The surface we are looking at belongs to Acb1, an anti-CBASS protein from Caudoviricetes phages. Our nanobody covers a set of strands bearing aromatic, aliphatic and polar side chains, along with neighbouring loops rich in charged residues.

Here is the target: MSDKGGLWRVFPDYDSEEMMIKLNMAIGVDPDDDGVPDELHVTLAYDETNPDVEAEVNHPGEFFATVTGVELFGEGQDKILVLVLESPDLCAEHDRIHACGAAKFSHSPYRPHVTLLKRAKDSQVEYLNQIIQHPGRPPITLRFIDEDRKMLDKRS

And here is the starting nanobody: QVQLQESGGGLVQAGGSLRLSCAASGSGFITDRMGWYRQAPGKEREQVAGIGTNGKTKYADSVKGRFTISRDNDTVYLQMNSLKPEDTAVYYCAADIPFLGGLDLYKHYWGQGTQVTVSS

Folding the sequences together gives this model.
Amino acid sequence: MSDKGGLWRVFPDYDSEEMMIKLNMAIGVDPDDDGVPDELHVTLAYDETNPDVEAEVNHPGEFFATVTGVELFGEGQDKILVLVLESPDLCAEHDRIHACGAAKFSHSPYRPHVTLLKRAKDSQVEYLNQIIQHPGRPPITLRFIDEDRKMLDKRS
Amino acid sequence: QVQLQESGGGLVQAGGSLRLSCAASGSGFITDRMGWYRQAPGKEREQVAGIGTNGKTKYADSVKGRFTISRDNDTVYLQMNSLKPEDTAVYYCAADIPFLGGLDLYKHYWGQGTQVTVSS
């Protein structure tokens, strides 16, 4: 009857995607590098245990965010470089989906972000933050669209 | 709880062809980049080919023009044509899979490998 679990995401518009590609290129990472995720996105919500969540995707949605910096998440050789965002729009959409019963995150509070690079190094973070957080530079604003819900229960 | 299962390896004469398959199965996952690696005796494991969900491919120079990677959702294929003895290796399927639990952390999963032997 209902689908099992869900992953709700939004995707950058063309200009926002190009900006994130440029940030990776600034640290020597080509867009076709194996460490670059195929679909740059923001995860809005994730629920593997409640198949009956009835959160409709928001179409046509439009969500603005400001880049505040980059961080490394994870440990060991599997650290990921994430672009950290400040966004009332993304937080409000996260909250809407949670009000429909989608509630499984390992971290609280919700921290909107985009994974830019898998298997990243500490030096890459430091360099990008010098660029992004320089006081004389205008903030980078990104625009996210095309919300989707992807199923997590896969059978062969 | 994701498993990668390879199939299609074997013994083939030089100049011949083989097609490898690998399916990711389990629950609570999505796949990002998938690919094939190989390891010959006494050598380091090397990437042979990779493919994204967007269809973008990457090949090692030693296999360009002879090998073709393709994908259907969470199943990846490697068509190997014009095989040479130096292609003899154990071939491993690999996939980048986000951790369950809400952050977009990734783990690189490996299959158990399938032997490809190319005789002269």

Every structure and binding effect we discuss is computed, and none has been measured. Residues are numbered sequentially along each chain, with no antibody scheme. Each trial modifies the best design so far, which we call the reference, and is compared with it.

We begin in CDR1 with glutamate in place of Ile30, and computed binding goes up. The isoleucine rests against target Lys150, whereas the glutamate forms a salt bridge with it. Answering the lysine's charge is the likely benefit, though contacts also shift elsewhere, with binder His108 now meeting target Arg119. We carry Glu30 forward.

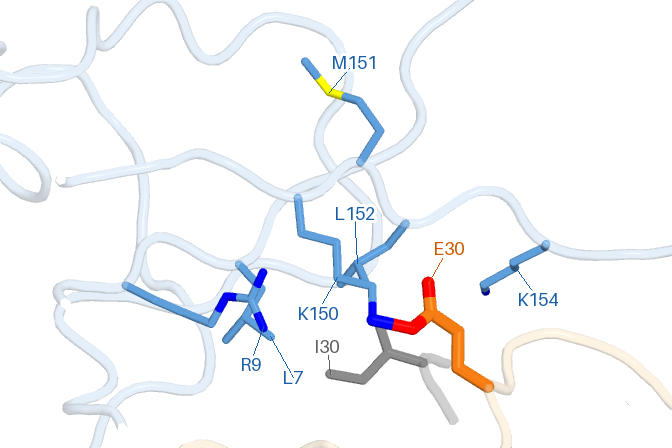
Glutamate (orange) in place of Ile30 (gray), with target residues including Leu7, Lys150 and Lys154 in blue. Only one of the repeated predictions is pictured each time, with dashes for its possible hydrogen bonds; the description keeps to bonds found in a majority of the models.

The second trial puts glutamate in place of Leu103, in CDR3, and is predicted to be tolerated. The leucine lies against target Phe73 and His107, and its backbone hydrogen-bonds to target His113. The glutamate only grazes the target, so those contacts appear dispensable here. With nothing gained, we keep leucine.

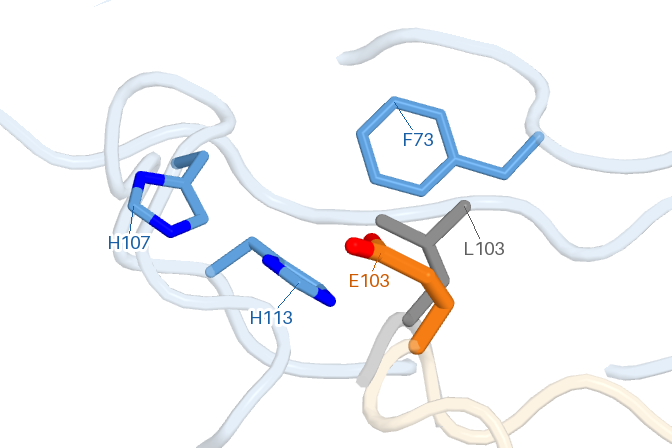
Glutamate in place of Leu103, beside target Phe73, His107 and His113.

With proline in place of Leu103, predicted binding is weaker. The residue leaves the leucine's partners and settles against target Leu7 and Tyr46. Glutamate gave up the old contacts without penalty, so the cost may come from proline's constrained backbone redirecting the loop. The reference stands.

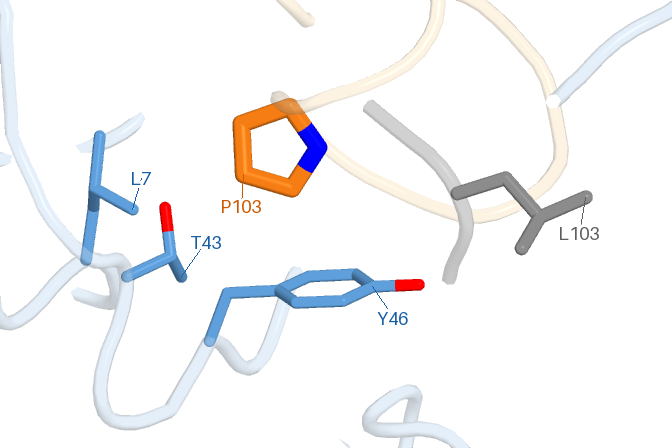
Proline in place of Leu103 near target Leu7, Thr43 and Tyr46, with the old binder laid onto the new pose.

Next is isoleucine in place of Pro98, also in CDR3, which comes out ahead in the prediction. Neither residue holds a lasting contact with the target. Elsewhere, binder Glu30 reaches target Leu7, and hydrogen bonds appear from binder Gly28 to target Glu48 and from binder Asp32 to the backbone of target Asp38. Other contacts go, including the salt bridge from binder Arg33 to that same Asp38. The benefit seems indirect, perhaps from a loop freer to settle. Ile98 joins the reference.

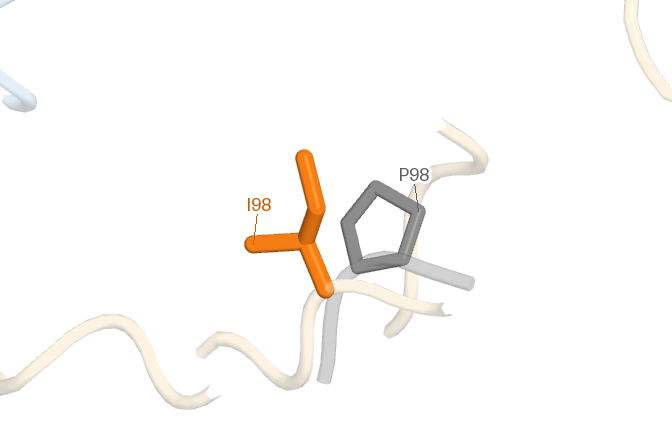
Isoleucine in place of Pro98, with no target residue near enough to be drawn.

Now take tyrosine in place of Asp32 in CDR1, together with threonine in place of Tyr106 in CDR3. Computed binding goes down sharply. In the reference, binder Asp32 forms a salt bridge with target Lys118 as well as its hydrogen bond to target Asp38. Binder Tyr106 nestles among target Pro37, Ile80, Thr115 and Lys118. The variant cannot be placed reliably on the target, and this trial cannot divide the blame. Both changes are dropped.

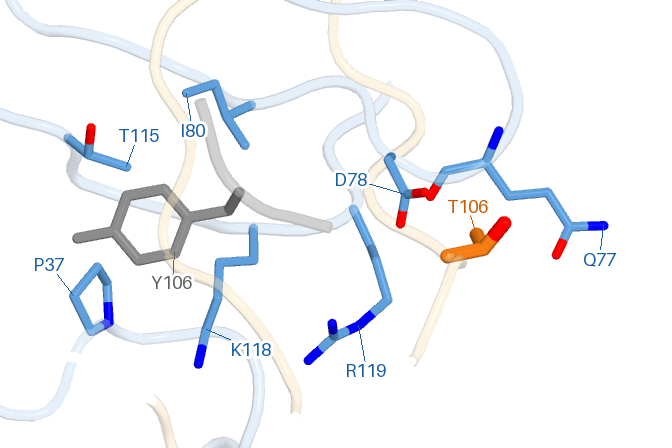
Threonine in place of Tyr106, laid onto the earlier design's pose, near target Pro37, Ile80, Thr115 and Lys118.

Serine in place of Gly102, in CDR3, leaves predicted binding about level. The glycine brushes target His107 and His113. The serine leans on target Phe105, while binder Leu100 picks up target Leu152. There seems to be room for a small side chain, but the added contacts bring no clear advantage, and glycine stays.

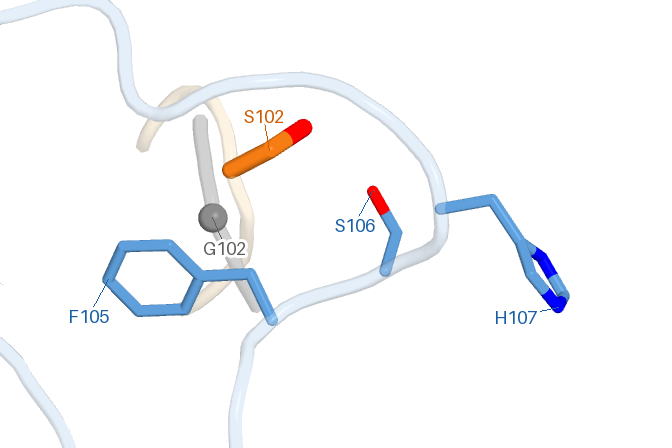
Serine in place of Gly102, beside target Phe105, Ser106 and His107.

Glycine in place of Asp32, on its own, is predicted to be severely damaging. No dependable pose emerges, so we have no new contacts to inspect. Glycine removes the carboxylate that paired with target Lys118 and also loosens the backbone, and either could matter. We keep the aspartate.

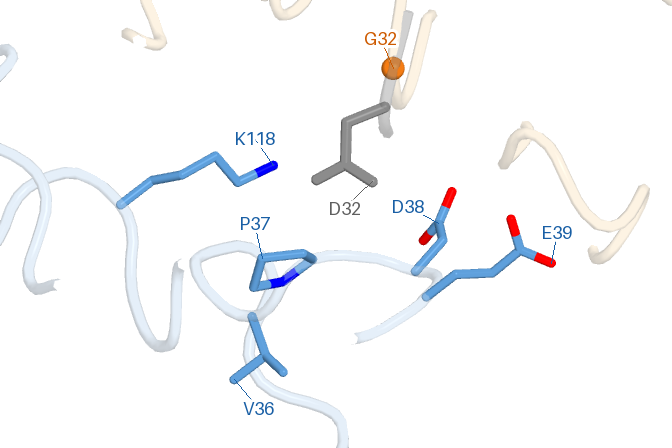
Glycine in place of binder Asp32, near target Pro37, Asp38 and Lys118.

Back in CDR3, tyrosine in place of Asp104 scores far below the reference. The aspartate hydrogen-bonds to target His41 and Thr43. The tyrosine instead presses against target Thr43, His107 and His113. Aromatic packing is apparently a poor substitute for a compact, charged hydrogen-bond acceptor in this polar spot, and the change is discarded.

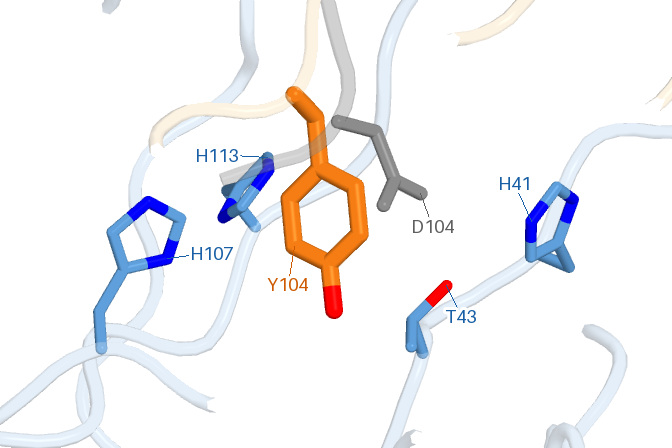
Tyrosine in place of Asp104, among target His41, Thr43, His107 and His113.

With tryptophan in place of Asp32, predicted binding is much weaker, and the pose is again too uncertain to read. An indole ring offers plenty of surface but cannot form a salt bridge with target Lys118. Removing the side chain and enlarging it both fail, which suggests a need for aspartate's own chemistry. The reference is unchanged.

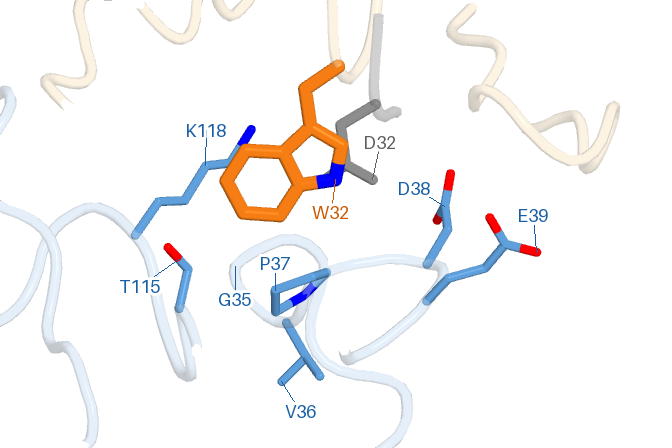
Tryptophan in place of binder Asp32, near target Pro37, Asp38, Thr115 and Lys118.

The tenth trial combines histidine in place of Asn54 in CDR2 with phenylalanine in place of Leu105 in CDR3, and it comes out behind in the prediction. The asparagine hardly reaches target Asp38, while the histidine touches and hydrogen-bonds to target Glu39. The phenylalanine trades the leucine's contact with target Phe73 for one with Gly74. Meanwhile, binder Arg33 switches its salt bridge from target Asp34 to Asp38. Poorer hydrophobic packing could outweigh the new bonds, but we cannot separate the changes, and neither is kept.

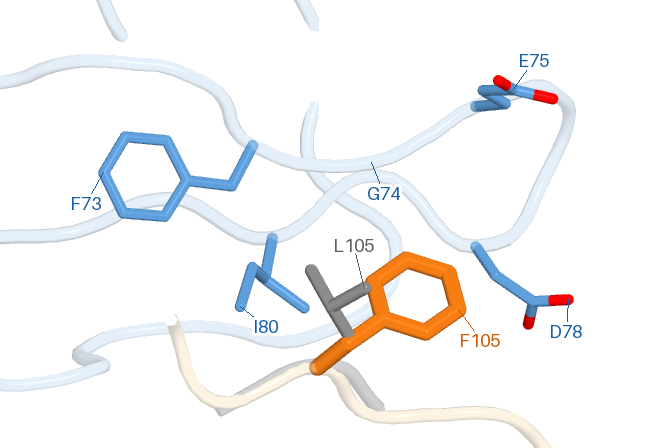
Phenylalanine in place of Leu105, beside target Phe73, Gly74 and Ile80.

Tyrosine in place of Asp96, near the start of CDR3, sends computed binding far down. The aspartate forms salt bridges with target Lys118 and Arg119, and the variant finds no convincing position on the target. Lost charge or added bulk could be responsible. Asp96 remains.

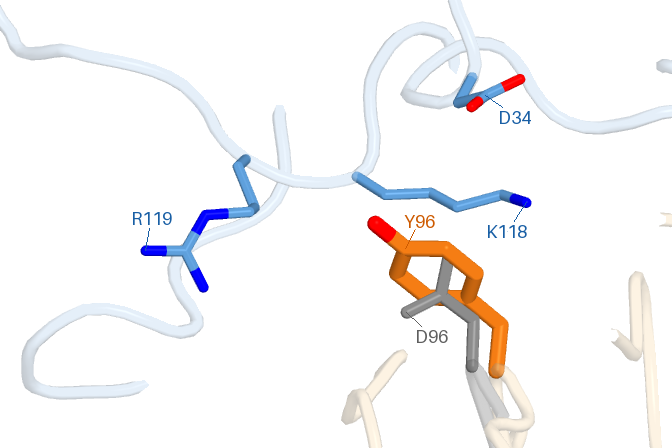
Tyrosine in place of Asp96, near target Asp34, Lys118 and Arg119.

Glutamate in place of Asp96 also scores far below the reference, with no trustworthy pose. This change preserves the charge and adds just one methylene group. We can infer that a negative charge is not enough, and that the site beside target Lys118 and Arg119 favors aspartate's shorter reach. Again we keep it.

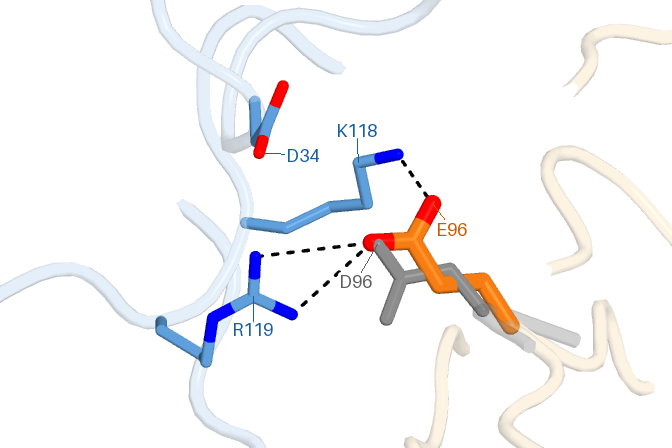
Glutamate in place of Asp96, with target Asp34, Lys118 and Arg119.

Staying in CDR3, we have valine in place of Gly101 and asparagine in place of Asp104. The pair is predicted to be highly damaging. The glycine skims target Tyr46 and His107, and the valine makes no persistent contact. The asparagine retains the hydrogen bond to target Thr43 but lacks the one to His41. Neutralizing position 104 may be the cost, although a branched residue at 101 could also strain the loop. Neither goes forward.

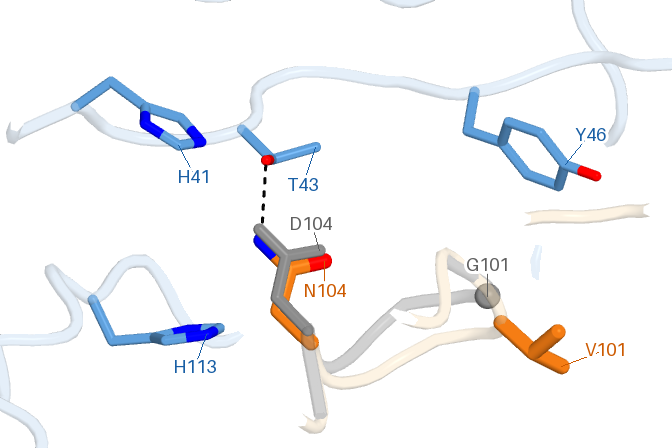
Asparagine in place of Asp104 and valine in place of Gly101, near target His41, Thr43, Tyr46 and His113.

In the same loop, we have aspartate in place of Phe99 and arginine in place of Gly101. Predicted binding is stronger. Position 99 has no stable target partner before or after, but the arginine forms a salt bridge with target Glu48, which gives up its hydrogen bond to binder Gly28. The backbone of binder Leu103 bonds to target His113, and binder Leu105 gains contact with target Gly74 and Ile80. The new charge pair is a plausible explanation, though neither change is tested alone. Both enter the reference.

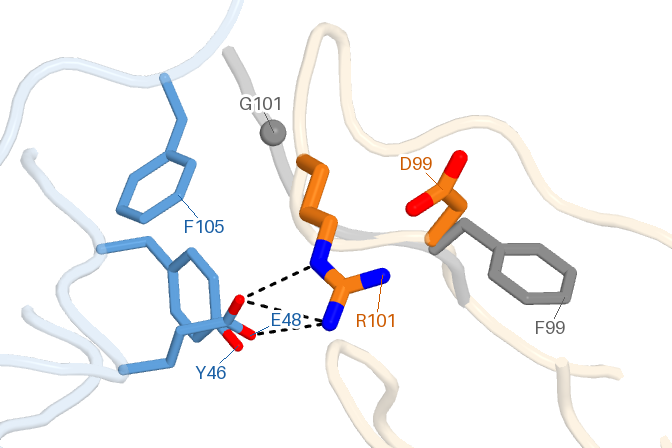
Arginine in place of Gly101 and aspartate in place of Phe99, with target Tyr46, Glu48 and Phe105.

Asparagine in place of Asp32 comes out far behind in the prediction. Despite its similar shape, the amide holds neither target Lys118 nor Asp38, and binder Glu30, Leu103 and Leu105 each lose some packing. Removing a negative charge beside target Asp38 might have eased repulsion. Yet every replacement tried here loses that charge and fares badly, suggesting that the salt bridge matters more. Aspartate stays.

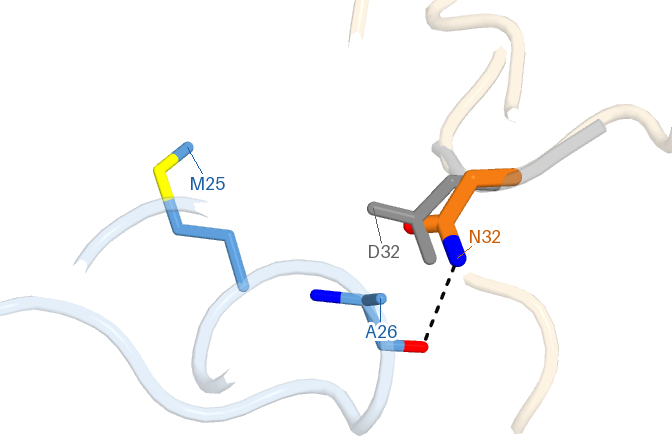
Asparagine in place of binder Asp32 near target Met25 and Ala26, with the old binder laid onto the new pose.

Isoleucine in place of Leu100, in CDR3, scores about even with the reference. The leucine sits against target Leu7 and Tyr46, and the isoleucine against target Leu7 and Leu152, while binder Arg101 takes up contact with target Tyr46. This hydrophobic patch seems to accept either shape. We retain leucine.

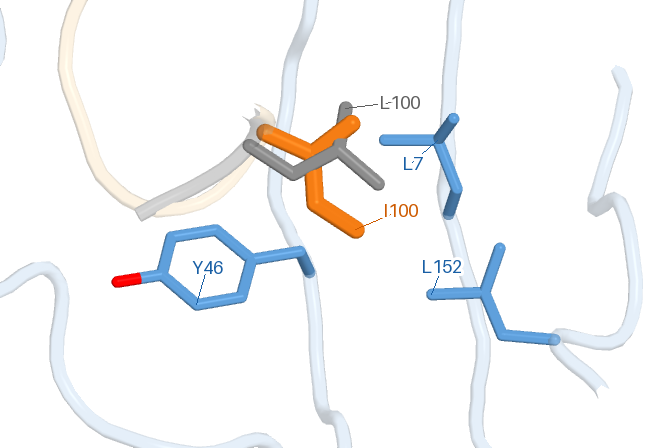
Isoleucine in place of Leu100, among target Leu7, Tyr46 and Leu152.

In CDR1, asparagine in place of Arg33 is predicted to be tolerated. The arginine's salt bridge to target Asp34 disappears, leaving only glancing contacts. At the same time, binder Gly102 gains backbone hydrogen bonds to target Phe105 and His107. Those may compensate, or the bridge may contribute little. The reference keeps Arg33.

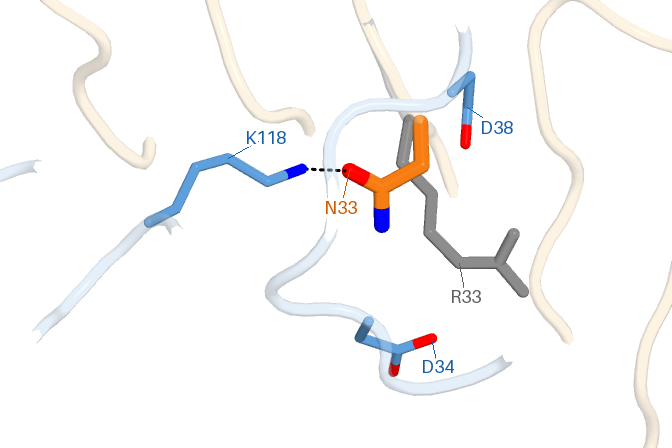
Asparagine in place of Arg33, near target Asp34, Asp38 and Lys118.

With proline in place of Thr53 in CDR2 and tyrosine in place of Asp104 in CDR3, computed binding goes down. The threonine's backbone hydrogen-bonds to target Asp38, whereas proline, which has no backbone NH, simply rests against it. Binder Asp32 also loses its contacts with that residue, though binder Arg33 gains a salt bridge to it. The tyrosine exchanges the hydrogen bond to target Thr43 for packing against Thr43 and Tyr46 and a bond to target Ser106. Tyrosine alone was damaging in an earlier reference, so it probably contributes, while the proline's role is unresolved. Neither is adopted.

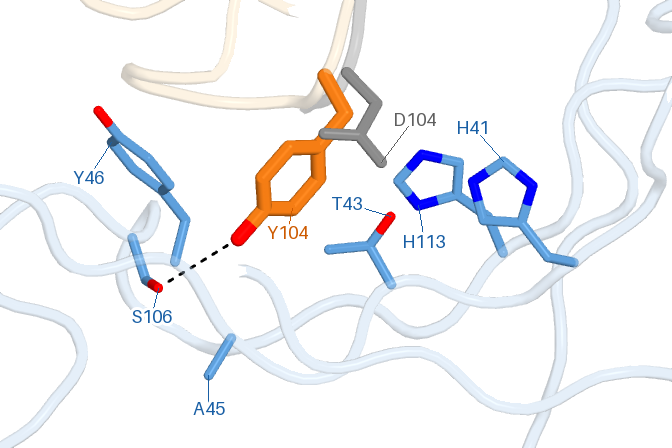
Tyrosine in place of Asp104, with target His41, Thr43, Tyr46 and Ser106.

The best design overall therefore carries glutamate in place of Ile30, isoleucine in place of Pro98, aspartate in place of Phe99 and arginine in place of Gly101. Its predicted binding is far stronger than that of the starting nanobody, and its interface is modelled with confidence.

Here is its sequence: QVQLQESGGGLVQAGGSLRLSCAASGSGFETDRMGWYRQAPGKEREQVAGIGTNGKTKYADSVKGRFTISRDNDTVYLQMNSLKPEDTAVYYCAADIIDLRGLDLYKHYWGQGTQVTVSS

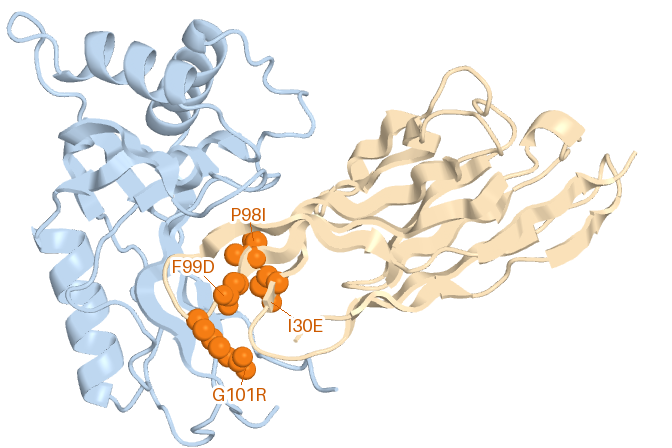
The whole final complex, with the target in pale blue, the binder in pale orange and the side chains that differ from the start as orange spheres.

So what does this target want from a binder? Above all, the predictions favor aspartate at binder positions 32, 96 and 104: the first facing target Lys118, the second Lys118 and Arg119, and the third the polar site around Thr43. They also favor complementary charges nearby, with glutamate at 30 for target Lys150, and arginine at 101 for target Glu48, tested only alongside aspartate at 99. Isoleucine is preferred to proline at 98, apparently through its effect on the loop.

In the modelled interface, much of the hydrophobic packing comes from binder Leu100 on target Leu7 and Tyr46, binder Leu105 on target Phe73 and Ile80, and binder Tyr106 on target Ile80 and Lys118, though the trials never isolate the value of positions 105 and 106. There is some latitude at binder positions 33, 100, 102 and 103. What the predictions tell us to avoid is proline at 103, an aromatic ring at 32, 96 or 104, and the assumption that a conservative change is safe, since even asparagine at 32 or glutamate at 96 carries a large computed cost.